Designing a minibinder against RlmN

The target is the bacterial probable dual-specificity RNA methyltransferase RlmN.

Target sequence: MNILSLREDELIKILLKRDFKAFRVKQIFEWIYQKKASSFDEMTNLPLDIRSFLNKNFKLYSLKLKDKQISIDEETKKYLFELEDGYLIETVLILSEKRRTICVSTQVGCSIRCTFCASGKKGFFRDLKAFEIIEQIIHITKDTNQSPTHIVFMGMGEPLLNLDELVRSIEIISHEKYLKISQRRITISTVGVLENIKKLKEKNLKCNLALSLHAPTDEIRNKIMPYTKKYKLKDILKELQSYQDKTKRDISFEYILIENINDSLSHAKELFYLLKNFQCSINLIPYNPIDGLNYKRPQNDRIKKFKSYLIAQKLNVFQRYSKGNDISASCGQLALRDKSNIL

Starting binder sequence: QSKYRGKRFEIEFVDEETGARFKIVYDEGGLKFMRLSFPFSPSLRKYEKALLKAAKKLKKALEEDNEEEVEKYYEELRKEFLAMVEEYKKEQQ

The two are predicted to dock like this:
Amino acid sequence: MNILSLREDELIKILLKRDFKAFRVKQIFEWIYQKKASSFDEMTNLPLDIRSFLNKNFKLYSLKLKDKQISIDEETKKYLFELEDGYLIETVLILSEKRRTICVSTQVGCSIRCTFCASGKKGFFRDLKAFEIIEQIIHITKDTNQSPTHIVFMGMGEPLLNLDELVRSIEIISHEKYLKISQRRITISTVGVLENIKKLKEKNLKCNLALSLHAPTDEIRNKIMPYTKKYKLKDILKELQSYQDKTKRDISFEYILIENINDSLSHAKELFYLLKNFQCSINLIPYNPIDGLNYKRPQNDRIKKFKSYLIAQKLNVFQRYSKGNDISASCGQLALRDKSNIL
Amino acid sequence: QSKYRGKRFEIEFVDEETGARFKIVYDEGGLKFMRLSFPFSPSLRKYEKALLKAAKKLKKALEEDNEEEVEKYYEELRKEFLAMVEEYKKEQQ
């Protein structure tokens, strides 16, 4: 049993059944979540009998690091983790002068199956448990000896289709007893799972939201993101406005520019009309080619014209250069690894 | 003709006893650094930093087509990899 799968009250019950004191749970969780202990034996303020009990009855951490790739500029690190059941996930650390951002995965594979992205190509196997989400953060914190400043749920999977485990993870990430990363520093990316955006509001979470928009119209969006046929963009935008009105958090729109699909000036005009009355930022991301897919990055002059049009219309537009392309750690490049990919 | 400049260059070290691996690829687009074989720990962090520092020096030597510095920093990489493997073996005891 993984001890990180337990809530405080659950571990308290287990300890009381063995005649240990309930306050020991606070000590154990401080060692795990705040000190990031590597073993129960490191928990030296615990008596030997409780450390022996923990070693006999629990596992500390289930994720195993299989591979680590580092860009030469040291701005990006990609971690390949093996889960207990042998599946593989990728997690990315992105560094800048003021930020240490962990790009966290929430599913094995991706249930959305976008046509342009690596995780959509291989399909979906399961949701991650909250402890599997949290361990990505703990492991990277230990590896770098520095806490992250920001968390983005932009790795493998659709976070809002793993809602309960996502919410539990955010509680652990943001609570003063645990990882202490403010929710204003947490961004949830979604394709617009409308019913679960509503549920986030009901739970009083105040994380930032990013919409994986990628197209200026439902017609184009449904072709490259077939899952989105379930929802009209108009309805998604209405719900995002309602979320912003309640939470006062940033809303951003992610738009991958793909040659001859969504990159024309006509598409930029449609994007303007879609977003002109919304207070937002737009992140333009030129496509990074992926082996086995026939999508291409637009020419630089087309990217510039698209961006310049939107800026001239007074939209808040950023062009994001993909960090970590040399190690395949950019947006849309994370991929499900085959369990038999040794040799 | 240039021996190194403008060419793709790849280095890989493998310890057969542990299966530990270090790999870098140099080209015009960047560097990859891969470790395949063991849990990361605080004691290994300094070796990772030293490997990356040596890799940057080697990249510069390759770009300058400086054979003497290429050999120097290749050997520095090799020495740091071996030291990292020895530290990893100690942690397995």

All structures and binding changes described here are computed predictions, not experimental observations.

1. Asp27Ile ranks better than the starting design and becomes the baseline. Position 27 lies in the binder's second strand, and neither side chain makes a lasting contact with the target, so the interface does not explain the gain. Isoleucine generally suits a β-strand better than aspartate does and may steady the binder's own fold.

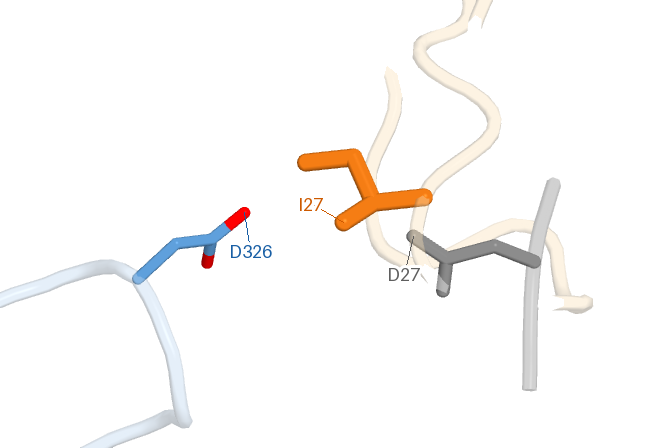
Asp27Ile is shown with target Asp326, with the old side chain in gray, the new one in orange and the target in blue. The close-ups each come from a single predicted structure, whose polar contacts are dashed; the text counts only contacts that most of the models share.

2. Arg35Leu + Phe40Val is predicted to weaken binding and is dropped. In the binder's third strand, position 35 loses its salt bridge to target Asp67. In a binder loop, Phe40 lies against target Leu65, Tyr79, Phe81, His139 and Asp143, while valine reaches only Leu65 and Asp143. The binder also shifts: its backbone hydrogen bonds to target Ile70 and Lys68 slip from residues 34 and 36 to 33 and 35. Valine may be too small for this partly aromatic patch, although the mutant does not separate the two swaps.

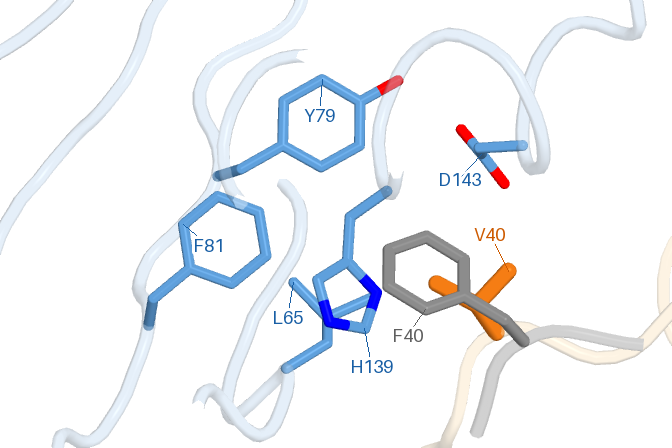
Phe40Val is shown with target Leu65, Tyr79, Phe81, His139 and Asp143.

3. With Lys32Ser + Phe40Met, predicted affinity rises, and both swaps join the baseline. Ser32, in a binder loop, keeps the backbone hydrogen bond to target Ile72, packs against that residue and adds a hydrogen bond to target Asp73. Binder Tyr26 and Ala55 also meet Ile72, while binder Leu52 and Lys56 let go of target Glu74. Met40 retains only Leu65 of phenylalanine's partners. The closer fit around Ile72 plausibly outweighs these losses.

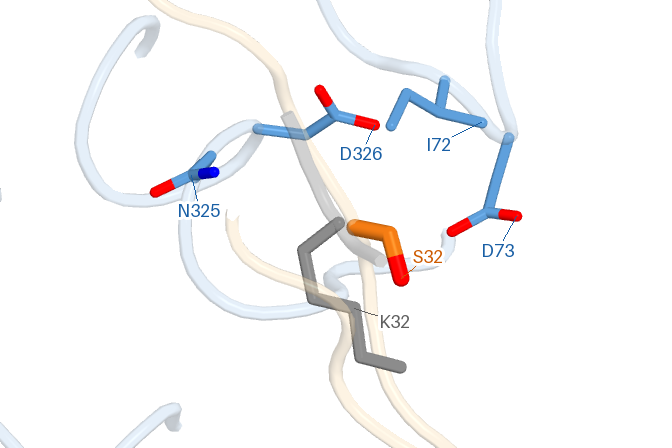
Lys32Ser is shown with target Ile72, Asp73, Asn325 and Asp326.

4. Tyr26Ile + Leu31Ser is predicted to improve binding, and the pair is carried forward. Both positions actually give up contact. In the second strand, Ile26 only grazes target Ile72, where tyrosine rests against it, and loop residue 31 leaves target Glu74 and Asp326. Meanwhile, binder Met40 gains target Tyr79, Phe81 and His139. Smaller side chains at one end of the interface may let the other end settle.

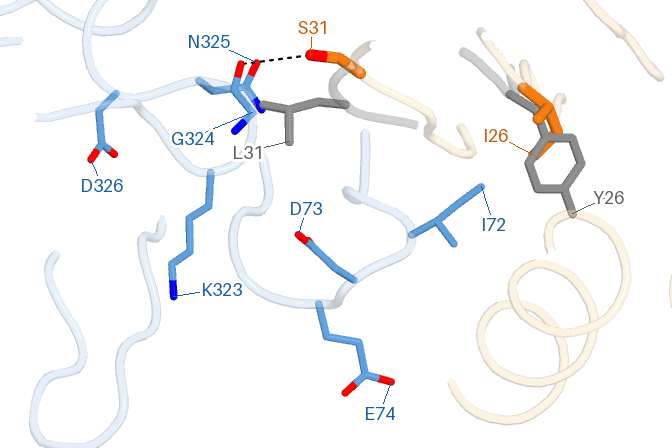
Tyr26Ile + Leu31Ser is shown with target residues including Ile72, Glu74 and Asp326.

5. Glu10Asp + Phe33Asp ranks worse, so the baseline stands. Position 10, in the binder's first strand, has no stable target contact in either form. In the third strand, Asp33 touches target Gln69 as phenylalanine does and even adds a hydrogen bond to it, so the contacts do not account for the decline. Aspartate is a poor strand former and costly to shield from water, and either swap could carry a penalty.

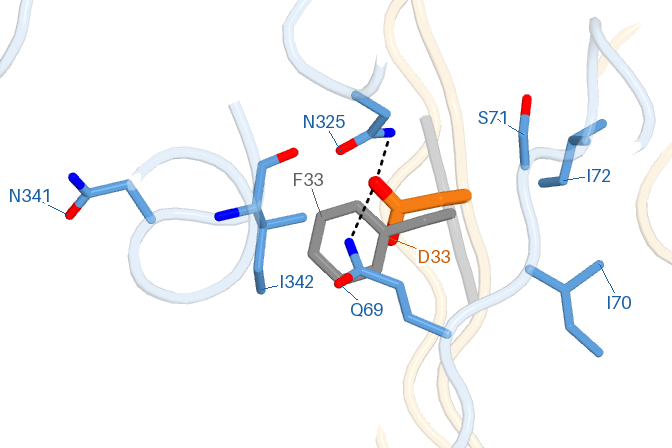
Phe33Asp is shown with target residues including Gln69, Ile70, Ser71 and Ile72.

6. Arg35Phe leaves predicted affinity about the same and is not adopted. Phenylalanine preserves the packing against target Gln69 but cannot form arginine's salt bridge to Asp67. Because this swap comes alone, it suggests that the salt bridge is dispensable, as charge pairs competing with water often are.

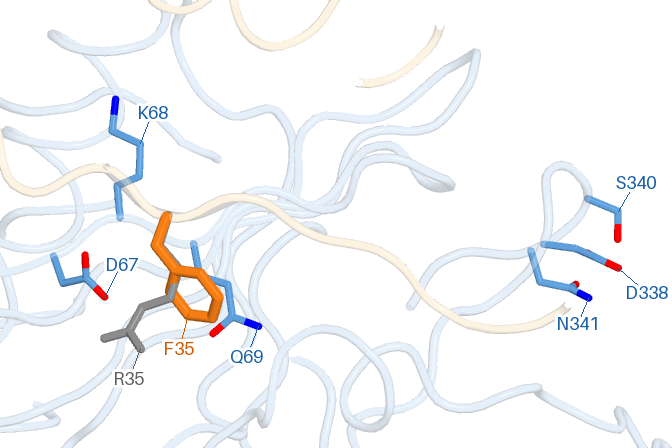
Arg35Phe is shown with target residues including Asp67, Lys68 and Gln69.

7. Val25Ser is predicted to be harmless but brings no gain, and valine stays. Both residues merely brush target Ile72 from the binder's second strand. With so little contact, the change from a nonpolar to a polar side chain probably matters little to the target.

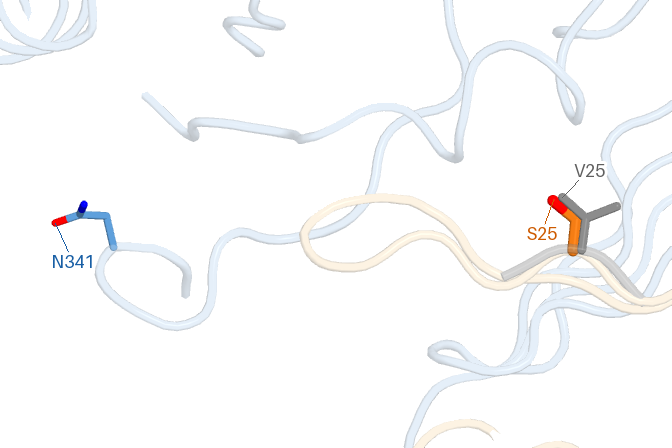
Val25Ser is shown with target Asn341.

8. Ile26Val ranks about level with the baseline, which is retained. Shortening this second-strand side chain by one carbon removes its faint contact with target Ile72. That contact appears to contribute little, consistent with the loss of the larger tyrosine being tolerated in mutant 4.

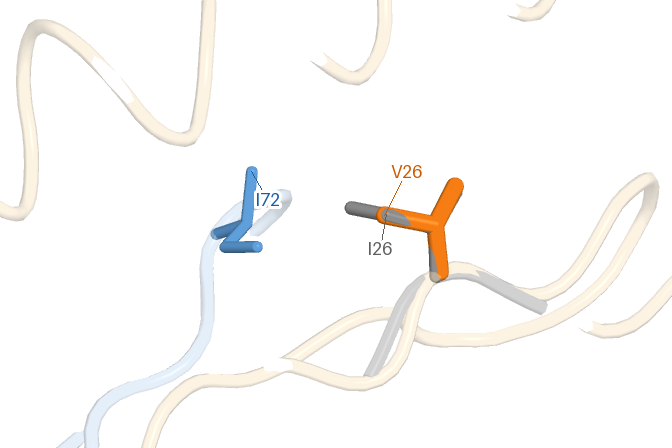
Ile26Val is shown with target Ile72.

9. Leu36Phe + Leu52Arg has little net effect on predicted binding and is not kept. Phe36 maintains the third strand's backbone hydrogen bond to target Lys68 and adds packing against Ile70. In the binder's first helix, position 52 trades nonpolar contact with target Ile70 and Ile72 for hydrogen bonds to the backbone of Ser71, Ile72 and Glu74 and a salt bridge to Glu75. Elsewhere, binder Met34 gains target Ile72 and binder Ser37 bonds to target Asp67, but binder Met40 exchanges target Leu65, Tyr79 and Phe81 for Lys68. The gains and losses may simply cancel.

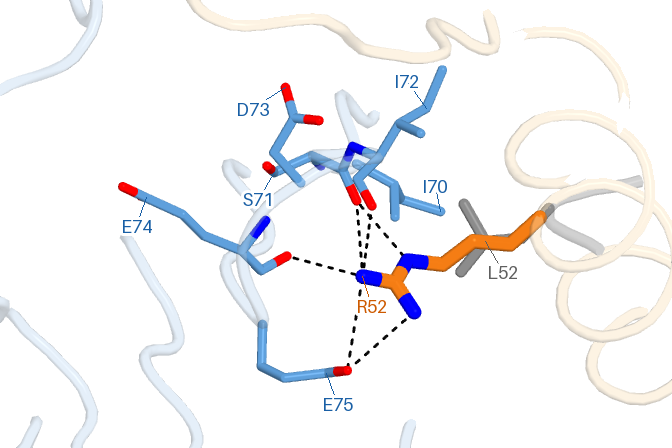
Leu52Arg is shown with target residues Ile70 through Glu75.

10. For Ile24Val, the ranking hardly moves, and the baseline keeps isoleucine. Either side chain only skims target Ile72 from the second strand. Both are nonpolar and β-branched, so valine probably fills the same role in the binder's sheet.

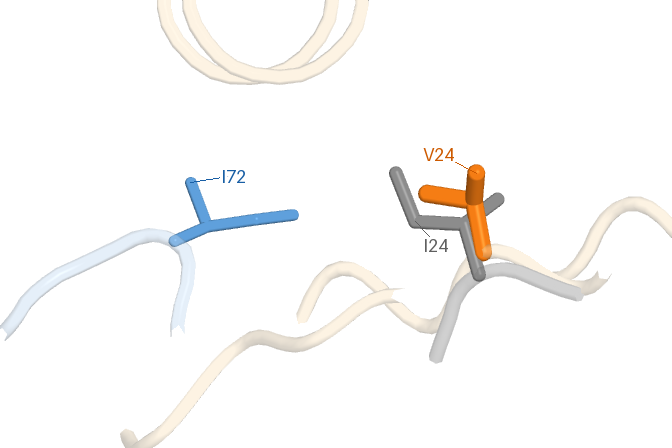
Ile24Val is shown with target Ile72.

11. With Glu48Arg + Leu52Phe, predicted affinity falls sharply, and the mutant is discarded. In the baseline's first helix, Glu48 forms salt bridges with target Lys68 and Lys77, despite the nearby target Asp143, and Leu52 covers target Ile70 and Ile72. The mutant cannot be placed reliably on the target, so its contacts are unknown. Arginine facing two lysines would likely turn attraction into repulsion, though the bulkier residue at 52 may also contribute.

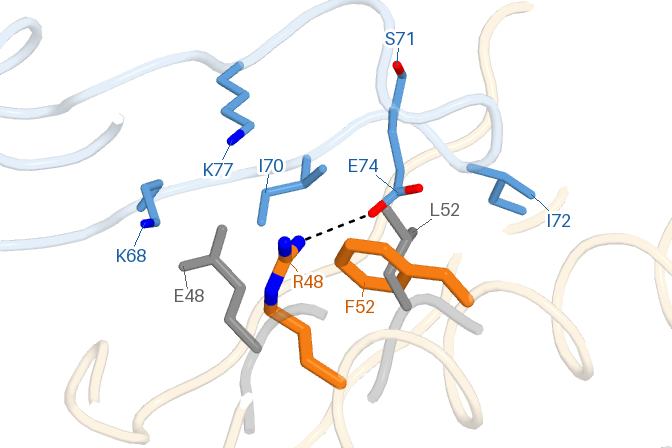
Glu48Arg + Leu52Phe is shown with target residues including Lys68, Ile70, Ile72 and Lys77.

12. Met40Phe, a return to the starting residue, ranks about the same, and methionine remains. From this loop, both side chains reach target Leu65, Tyr79, Phe81, His139 and Asp143, so the patch seems to accept either large hydrophobic residue. This hints that Lys32Ser drives the gain in mutant 3, although the baseline has changed since then.

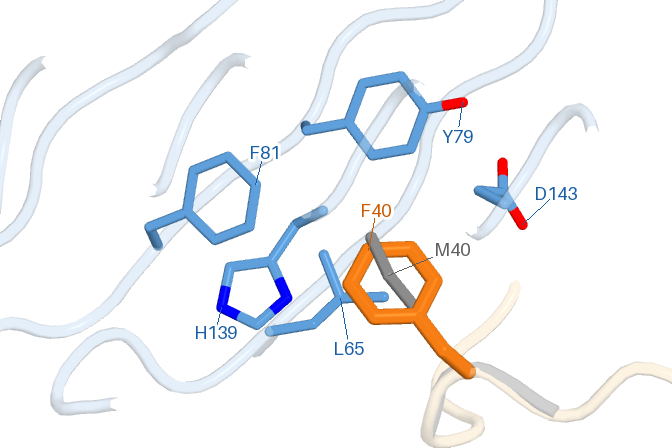
Met40Phe is shown with target Leu65, Tyr79, Phe81, His139 and Asp143.

13. Ile24Phe + Phe38Ala is predicted to be very harmful and is rejected. Phe24 makes fuller contact with target Ile72 than isoleucine does, while loop residue 38 goes from grazing target Leu65 to grazing Lys66. Binder Met40 loses target Tyr79, Phe81 and His139. Adding a ring in one place and removing one in another may disturb the binder's internal packing and displace the loop, but neither swap can be blamed alone.

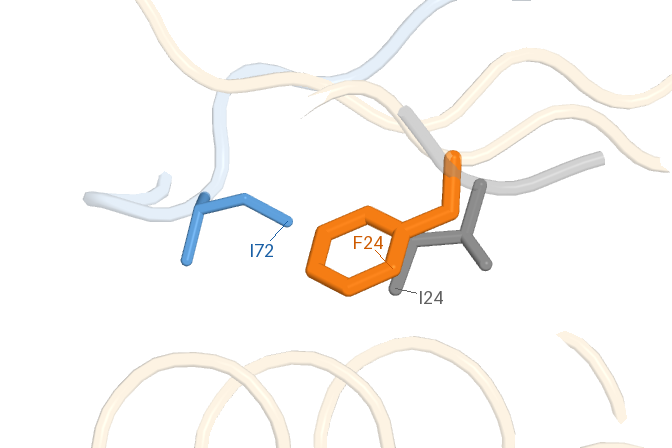
Ile24Phe is shown with target Ile72.

14. Phe33Tyr + Arg35Leu is predicted to be neutral, leaving the baseline unchanged. On the third strand, Tyr33 preserves the aromatic contact with target Gln69. Leu35 loses Gln69 and rests against target Asp67 without a salt bridge, so that charge pair again looks optional. Tolerance of leucine here also makes Phe40Val the likelier cause of the decline in mutant 2, though the backgrounds differ.

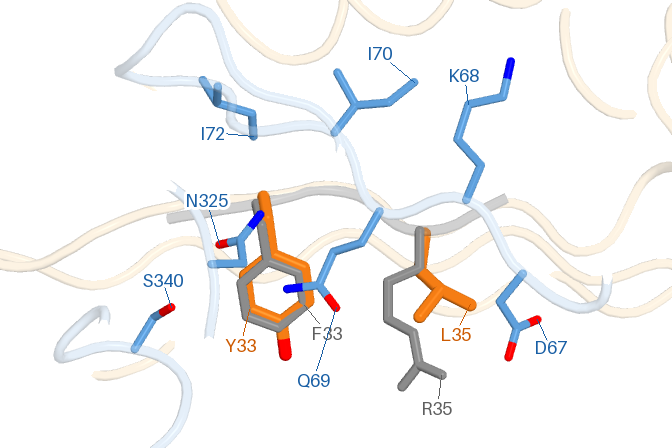
Phe33Tyr + Arg35Leu is shown with target residues including Asp67, Lys68 and Gln69.

15. Met34Gln + Arg35Gln is predicted to impair binding severely and is set aside. Gln34 keeps the third strand's backbone hydrogen bond to target Ile70 but loses methionine's packing against it. Gln35 replaces the salt bridge to target Asp67 with a hydrogen bond to Gln69. Binder Ser37 picks up Asp67, while binder Met40 loses target Tyr79, Phe81 and His139. Since position 35 tolerates other replacements, a polar residue at 34 beside the nonpolar Ile70 is the stronger suspect, although neither glutamine is tested alone.

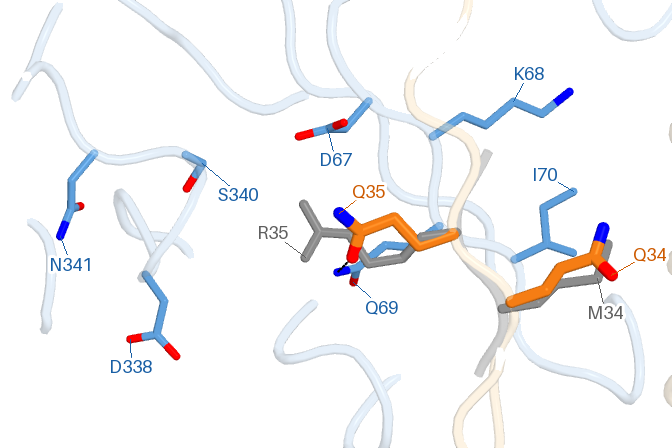
Met34Gln + Arg35Gln is shown with target residues including Asp67, Gln69 and Ile70.

The best design overall is mutant 4, which carries Tyr26Ile + Asp27Ile + Leu31Ser + Lys32Ser + Phe40Met. It ranks far better than the starting design, and its interface is predicted with confidence.

Final binder sequence: QSKYRGKRFEIEFVDEETGARFKIVIIEGGSSFMRLSFPMSPSLRKYEKALLKAAKKLKKALEEDNEEEVEKYYEELRKEFLAMVEEYKKEQQ

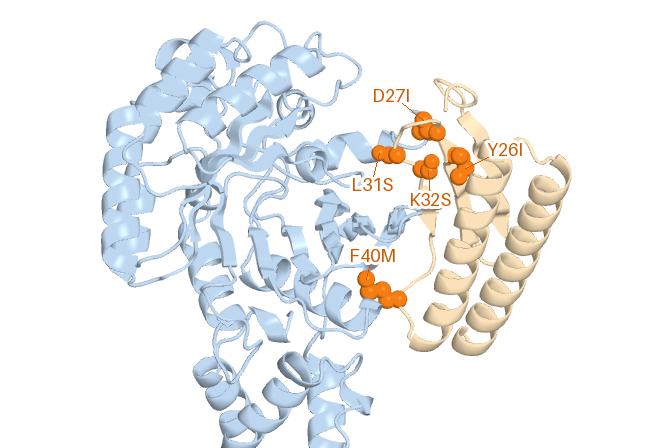
The final complex is shown with the target in pale blue, the binder in pale orange and the side chains that differ from the start as orange spheres.

The predictions favor a binder that pairs a strand with the target's, through backbone hydrogen bonds from binder residues 32, 34 and 36 to target Ile72, Ile70 and Lys68. Nonpolar packing surrounds this pairing, with binder Met34 and Leu52 on target Ile70, and binder Leu52, Ala55 and the side chain of Lys56 on target Ile72. The binder's helix adds an acidic residue at 48, facing target Lys68 and Lys77, and Arg45, never varied, bonds to the backbone of target Lys142 and Asp143. Position 40 appears to need a large hydrophobic residue, methionine or phenylalanine, for the patch around target Tyr79 and Phe81.

The favored binder also has isoleucine at 27, serines at 31 and 32, isoleucine or valine at 26, and an aromatic ring at 33, while position 35 accepts arginine, phenylalanine or leucine. The warnings all come from paired swaps and are therefore inferences: avoid a positive charge at 48, a polar residue at 34, a small one at 40, aspartate in the strands, and large size changes at 24 and 38. Extra hydrogen bonds or salt bridges do not by themselves ensure higher predicted affinity.